Student: What is the target, and where does the binder sit?

Tutor: It is methionine aminopeptidase from Borreliaceae, an enzyme that removes the initial methionine from new proteins. The site is mostly loops, rich in aromatic residues and histidines. All structures and binding outcomes here are computed, not measured.

Student: The target sequence is: MTKLRLKSKDEIKKIKASASLLALTLLEVERNIVPGISTKELDLIAYDFIIKNRAKPAFKGYRGFKGTICASVNEEVIHGIPGKRKLADGDIVSIDCGVILDGFYSDMAKTFKVGNVDSSIDKLLEVTNASLYKGIAEMKVGNRILNISKAIEDYIKPFGFGIVREYTGHGVGFELHEEPSVPNYYAPFFKNIRIQEGMVLAIEPMVNLRGHKVSIKSDGWTVFASDLSYSAHFEHTVAVVDGLPLILSEV

The starting minibinder, our first baseline, is: MKEEVKKILEKYGFDDESHPEIRESVKRLVNLVIALDNFFGGVNDDYLEELLDEFEEKAKDHPSLAKEVIKVLRKYIKEARKKRKE

In silico complex, binder last:
């Protein structure tokens, strides 16, 4: 029943168009991240931009999720619901968004600073982002999924941060969520399939400043670090083209 | 599912203060099954199985409780996996 869905070069071009628009959407959101803005205001900015560019928000309406974006603040890891919360100097906010353009899906996330943050939080963001690119570099023919996962973990581990275990990257392009899963750490019993030409994956490390454990808020969506440490989330949609990784979620 | 698991804990006399390691393990399992049912992104199936094994070990002195909780959780895991295929 579960099938690996490889994409043609033509299909990857269409996913690239979706992912490039998504990267522009996150830039528009980023320009508006200042102390005093609410996460609902950021959500509306993303919505308007996506609609203006003749695309559809991929998250809105999924299983009752109301937002165009997920906006996860400080200790919140993923799936924060846009609302009245106003961002303050010293906060971080992880913005995650999906776009559908001409029937093709993309997924992208970045953690942004609100004003000035503590140096330990700067390090968390730097390391989490760098780990994503370490993982992407392993997404090539000749490797397997766990090569990505191990590269992410090996980069993060010396810094003592907690890598979230419950949630993974995933296939994307024809739908928002496809096979395979992409763990952010070396999981020795994982079904470690070969990376193949035409694979398209959302690779997305989720990293807590301290421990790896997470909980879900009573809203049933918002995941947060159980020890309330700050959490960072970075994600790209990436394709295998001519045996090598091509980042799609960029301008 | 959350209410069903809560009732099982109450049936065996578990209150808010008793057996904190078992109750925390159950909470983590319930949260991950909720995520499997609702979330857009990937959920780590192998880690879910690890948490189930960990719970069973932590609750080894309460085998009837463990059996009932696992039965409820596996019912909802099966249902959630069906939904994600669609």
């Amino acid at each position: 029943m579960t099938k690996l869905r490889l994409k043609s070069k033509d299909e990857i071009k269409k996913i690239k168009a979706s992912a490039s628009l998504l990267a522009l959407t996150l830039l528009e959101v980023e320009r508006n991240i200042v102390p005093g803005i609410s996460t609902k205001e950021l959500d509306l900015i993303a919505y308007d931009f996506i609609i203006k560019n003749r695309a559809k928000p991929a998250f809105k309406g999924y299983r009752g999720f109301k937002g165009t974006i997920c906006a996860s603040v400080n200790e919140e890891v993923i799936h924060g619901i846009p609302g009245k919360r106003k961002l303050a100097d010293g906060d971080i906010v992880s913005i995650d968004c999906g776009v559908i353009l001409d029937g093709f899906y993309s997924d992208m996330a970045k953690t942004f600073k609100v004003g000035n943050v503590d140096s330990s939080i700067d390090k968390l963001l730097e390391v989490t982002n760098a780990s994503l690119y370490k993982g992407i570099a392993e997404m090539k023919v000749g490797n397997r999924i766990l090569n990505i996962s191990k590269a992410i973990e090996d980069y993060i581990k010396p810094f003592g941060f907690g890598i979230v275990r419950e949630y993974t990257g995933h296939g994307v392009g024809f739908e928002l969520h496809e096979e395979p899963s992409v763990p952010n750490y070396y999981a020795p019993f994982f079904k470690n399939i070969r990376i193949q030409e035409g694979m398209v994956l959302a690779i997305e490390p989720m990293v807590n400043l301290r421990g790896h454990k997470v909980s879900i808020k009573s809203d049933g969506w918002t995941v947060f670090a159980s020890d309330l440490s700050y959490s960072a989330h970075f994600e790209h949609t990436v394709a295998v083209v001519d045996g090598l990784p091509l980042i799609l979620s960029e301008v | 599912m959350k209410e069903e698991v809560k009732k099982i804990l109450e049936k065996y006399g578990f209150d808010d203060e008793s057996h904190p390691e078992i109750r925390e393990s159950v909470k983590r399992l319930v949260n991950l099954v909720i995520a499997l049912d609702n979330f857009f992104g990937g959920v780590n199936d192998d880690y879910l199985e690890e948490l189930l094994d960990e719970f069973e070990e932590k609750a080894k002195d309460h085998p009837s409780l463990a059996k009932e909780v696992i039965k409820v959780l596996r019912k909802y895991i099966k249902e959630a996996r069906k939904k994600r295929k669609e």

What does the binder mutation G42M do?

Tutor: Predicted binding is essentially unchanged, so the baseline stays. Loop residue Met42 keeps glycine's backbone hydrogen bond with target Thr168 and adds packing against Tyr167 and His177. Binder Phe39 and Phe40 lose some contacts, perhaps offsetting that gain.

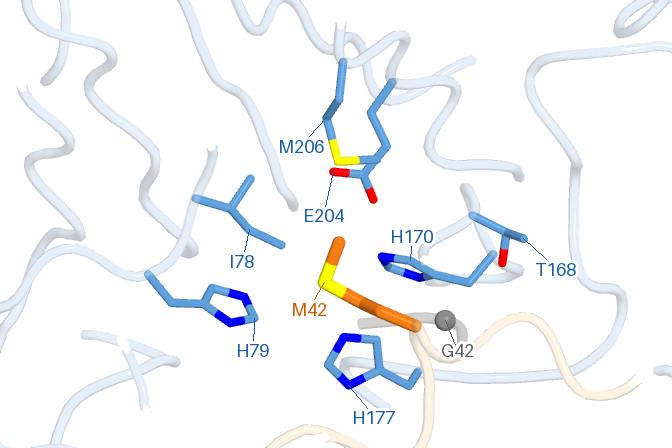
G42M near target Thr168, His170 and His177, with the old side chain gray, the new one orange and target residues blue. Only one of the repeated predictions is pictured each time, with dashes for its possible hydrogen bonds; the text counts only contacts that most of the models share.

Student: What about R28Y with N38Y?

Tutor: This mutant is far less likely to bind, by the model. In helix 2, Arg28 lay against target Lys213, while Asn38 only grazed the surface. The mutant cannot be placed reliably, so neither tyrosine can be singled out.

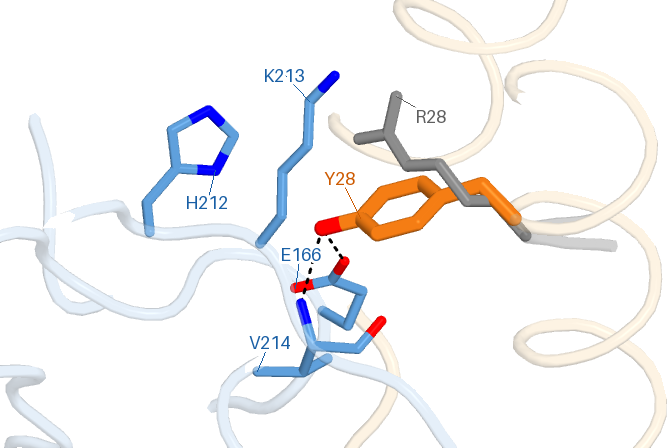
R28Y beside target Glu166 and Lys213.

Student: And G41A with K85V?

Tutor: The pair is predicted to weaken binding. Loop residue Ala41 gains contact with target Tyr167, but binder Phe39 loses its packing on target His79, Tyr167 and Ile216. Position 85, in helix 4, hardly reaches the target either way. The added methyl may disturb the loop, though this mutant doesn't isolate it.

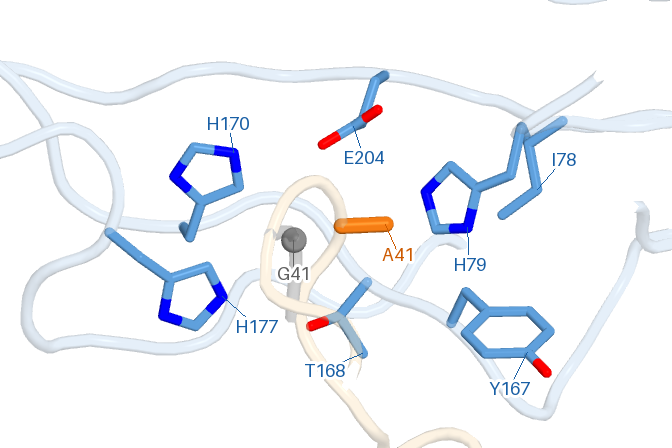
G41A near target Tyr167, His170 and His177.

Student: How does N38R fare?

Tutor: It is predicted to bind more tightly and becomes the baseline. Where asparagine made only glancing contact, Arg38 hydrogen-bonds to the backbone of target Gly220 and rests against Trp221. Its long side chain probably supplies the reach. Binder Gly41 also gains a backbone hydrogen bond to target His177.

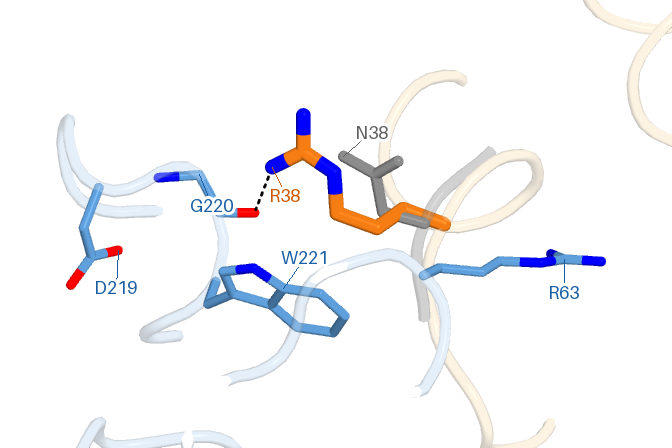
N38R beside target Gly220 and Trp221.

Student: What happens with K2M?

Tutor: Predicted binding stays about level, and the mutation is not kept. Neither side chain at this helix 1 position makes lasting contact with the target.

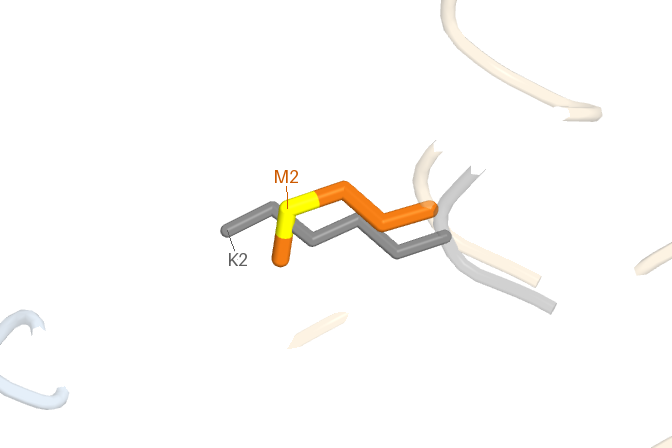
K2M, with no target residue close enough to draw.

Student: And N44Q?

Tutor: The model makes it much less likely to bind. Loop residue Asn44 hydrogen-bonded to target Tyr185 and the backbones of Arg165 and Glu166. Glutamine offers the same amide one carbon farther out, which plausibly spoils the fit, but there is no dependable mutant complex to check.

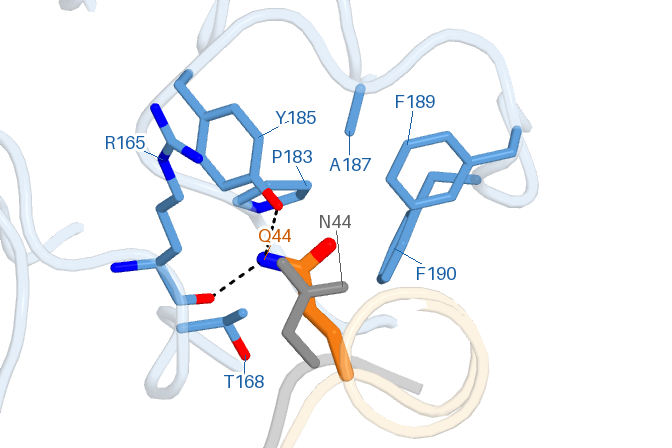
N44Q among target Arg165, Thr168 and Tyr185.

Student: What do F39G and D46L do together?

Tutor: They are predicted to improve binding, and both join the baseline. Gly39 gives up the loop phenylalanine's packing on target residues including His79, Tyr167 and Trp221. In helix 3, Leu46 trades aspartate's hydrogen bond to the backbone of target Phe190 for packing against Phe189 and Phe190. Leucine suits that oily patch, and glycine may relax the loop, but the credit cannot be divided.

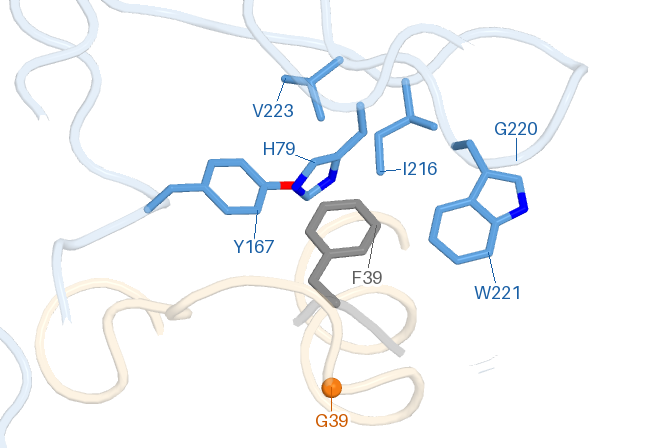
F39G near target His79, Tyr167 and Trp221.

Student: What about F40E?

Tutor: It is predicted to impair binding severely. Phe40 reached from the loop into a target pocket that includes Phe59, Tyr62, Phe65, Cys70, His79 and Trp221. Glutamate retains only the Trp221 contact, and its charge is probably ill suited to these largely aromatic surroundings.

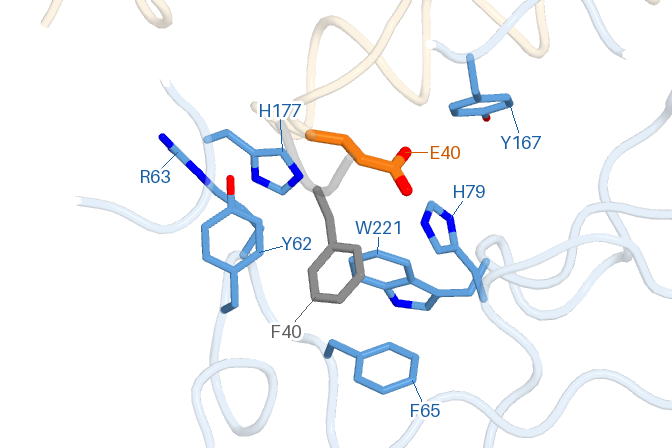
F40E among target Tyr62, Phe65, His79 and Trp221.

Student: And R28Y with V43N?

Tutor: This mutant is predicted to bind far more weakly. Tyr28 replaces arginine's salt bridge to target Glu166 with a hydrogen bond and packing, while loop residue Asn43 loses valine's contact with target Tyr167. Either loss could matter. Both mutants carrying R28Y fare badly, but each has a second mutation.

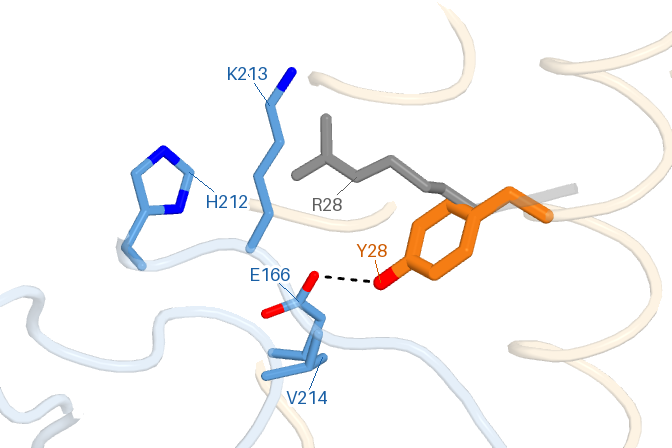
R28Y near target Glu166, Lys213 and Val214.

Student: How about A35F with F40L?

Tutor: Together they are predicted to weaken binding greatly. In helix 2, Phe35 keeps alanine's contact with target Tyr167 and adds Ile78 and His79. Leu40 stays in the pocket and gains backbone hydrogen bonds, but loses target Arg63 and Cys70. Leucine may fill the pocket less well, or Phe35 may crowd binder Val43, which comes away from target Tyr167.

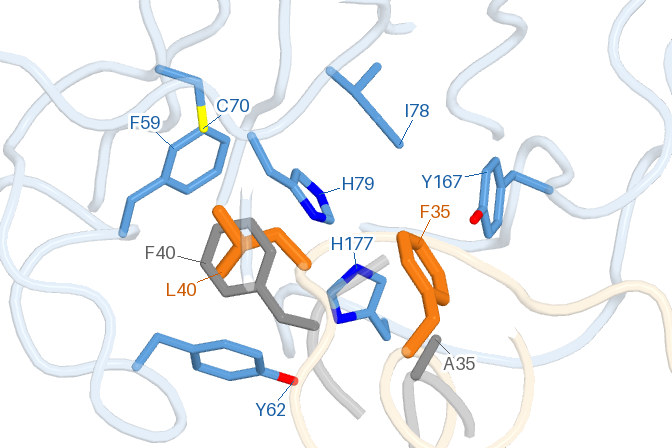
F40L and A35F among target Phe59, Tyr62, His79 and Tyr167.

Student: What comes of N31E with G39W?

Tutor: It is predicted to bind more weakly. In helix 2, Glu31 keeps asparagine's packing on target Ile216, hydrogen-bonds to its backbone and touches Ser215. Trp39 meets target Tyr62 and His177, while binder Gly41 loses its bond to that histidine. The bulky ring may displace the loop, although the new negative charge could also contribute.

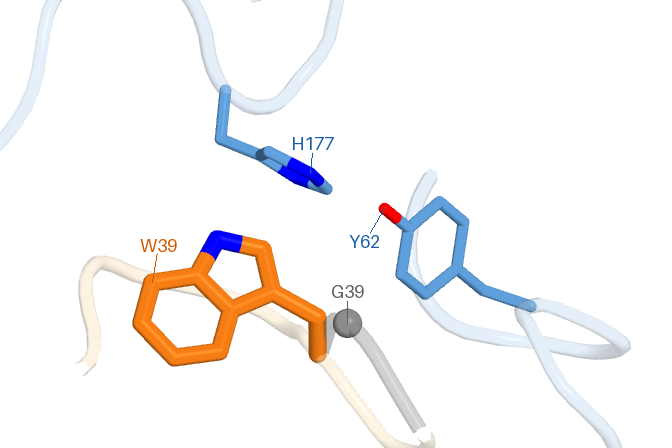
G39W beside target Tyr62 and His177.

Student: And G41A alone?

Tutor: It is predicted to impair binding. Alanine again touches target Tyr167, and the backbone hydrogen bond to target His177 now comes from binder Phe40 instead of position 41. Both mutants containing Ala41 suggest that the loop prefers glycine's small size or backbone freedom here.

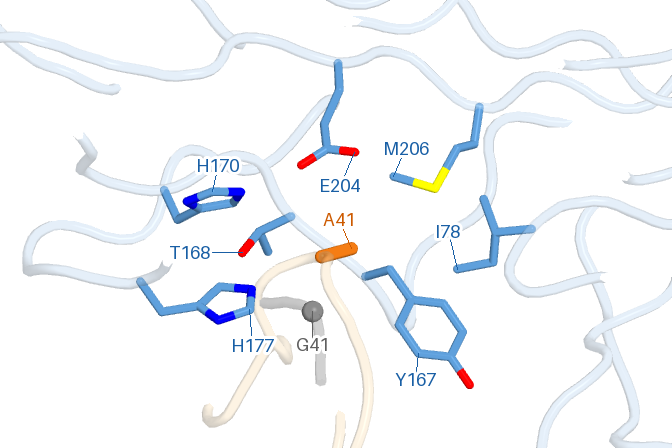
G41A near target Tyr167, Thr168 and His177.

Student: What does Y47N do?

Tutor: This mutation is predicted to weaken binding sharply. Tyr47, in helix 3, lay against target Arg165 and Glu166, whereas asparagine makes no persistent contact. The broad ring probably covers surface that a short amide cannot reach.

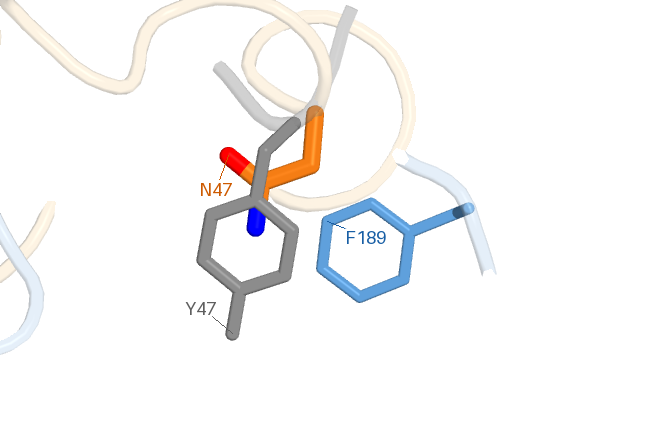
Y47N near target Phe189, with the old binder laid onto the new pose.

Student: And L32K?

Tutor: The mutant is predicted to bind much more weakly. In helix 2, Lys32 keeps leucine's packing on target Glu166 and even adds a hydrogen bond to its backbone, so the contacts don't explain the result. One possibility is the cost of partly burying a charge where leucine sat.

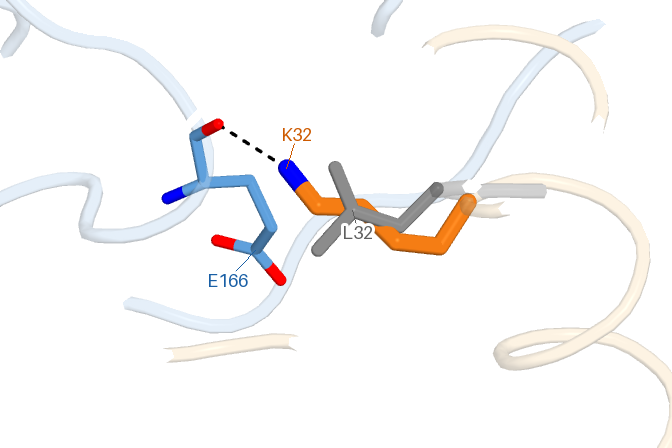
L32K beside target Glu166.

Student: What about N31S with G42M?

Tutor: The pair is predicted to strengthen binding, and both enter the baseline. Ser31 keeps the packing on target Ile216, adding a hydrogen bond to its backbone and contact with Ser215. Nearby, binder Lys27, Leu32 and Ile34 gain contacts. Met42 preserves the backbone bond with target Thr168 and reaches His170.

A small serine may let helix 2 settle closer; Glu31 formed a similar bond in a mutant that lost ground. Still, G42M was neutral only on an earlier baseline, so serine cannot take sole credit.

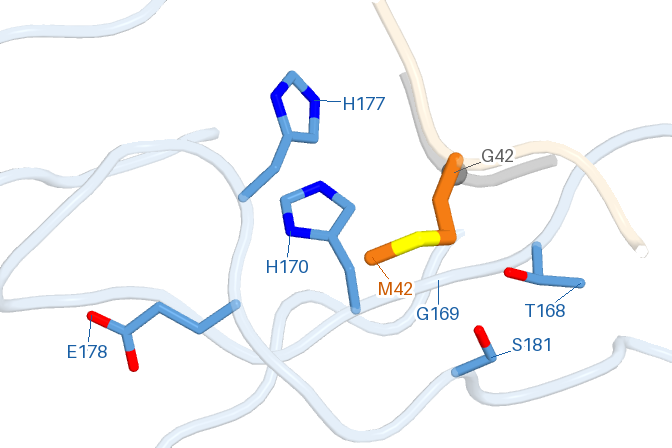
G42M near target Thr168, His170 and His177.

Student: Which design is best overall?

Tutor: The one carrying N31S, N38R, F39G, G42M and D46L. It is predicted to bind far more tightly than the start, with a confidently modelled interface. Its sequence is: MKEEVKKILEKYGFDDESHPEIRESVKRLVSLVIALDRGFGMVNDLYLEELLDEFEEKAKDHPSLAKEVIKVLRKYIKEARKKRKE

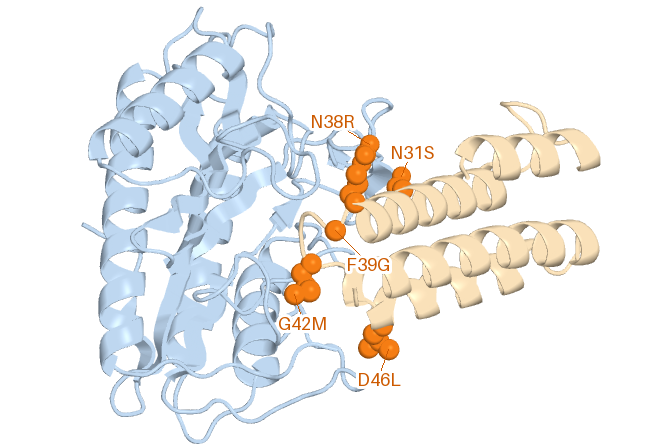
The final complex, with the target pale blue, the binder pale orange and side chains that differ from the start as orange spheres.

Student: So what does this target want from a binder?

Tutor: The predictions favor a loop that places aromatic Phe40 in the pocket, keeps Gly41 small and bonds through the backbone of position 42 to target Thr168. Beside it, they favor Asn44's short amide and Tyr47's ring against target Arg165 and Glu166. In helix 2, they prefer hydrophobic Leu32 and a long hydrogen-bond donor, Arg38, reaching target Gly220.

Support for the binder's small Ser31, Ala35 and Gly39, positive Arg28, and hydrophobic Met42, Val43 and Leu46 comes from paired mutations, so it is less certain. The predictions argue against glutamate at 40, lysine at 32, alanine at 41, a longer amide at 44 and a short polar residue at 47.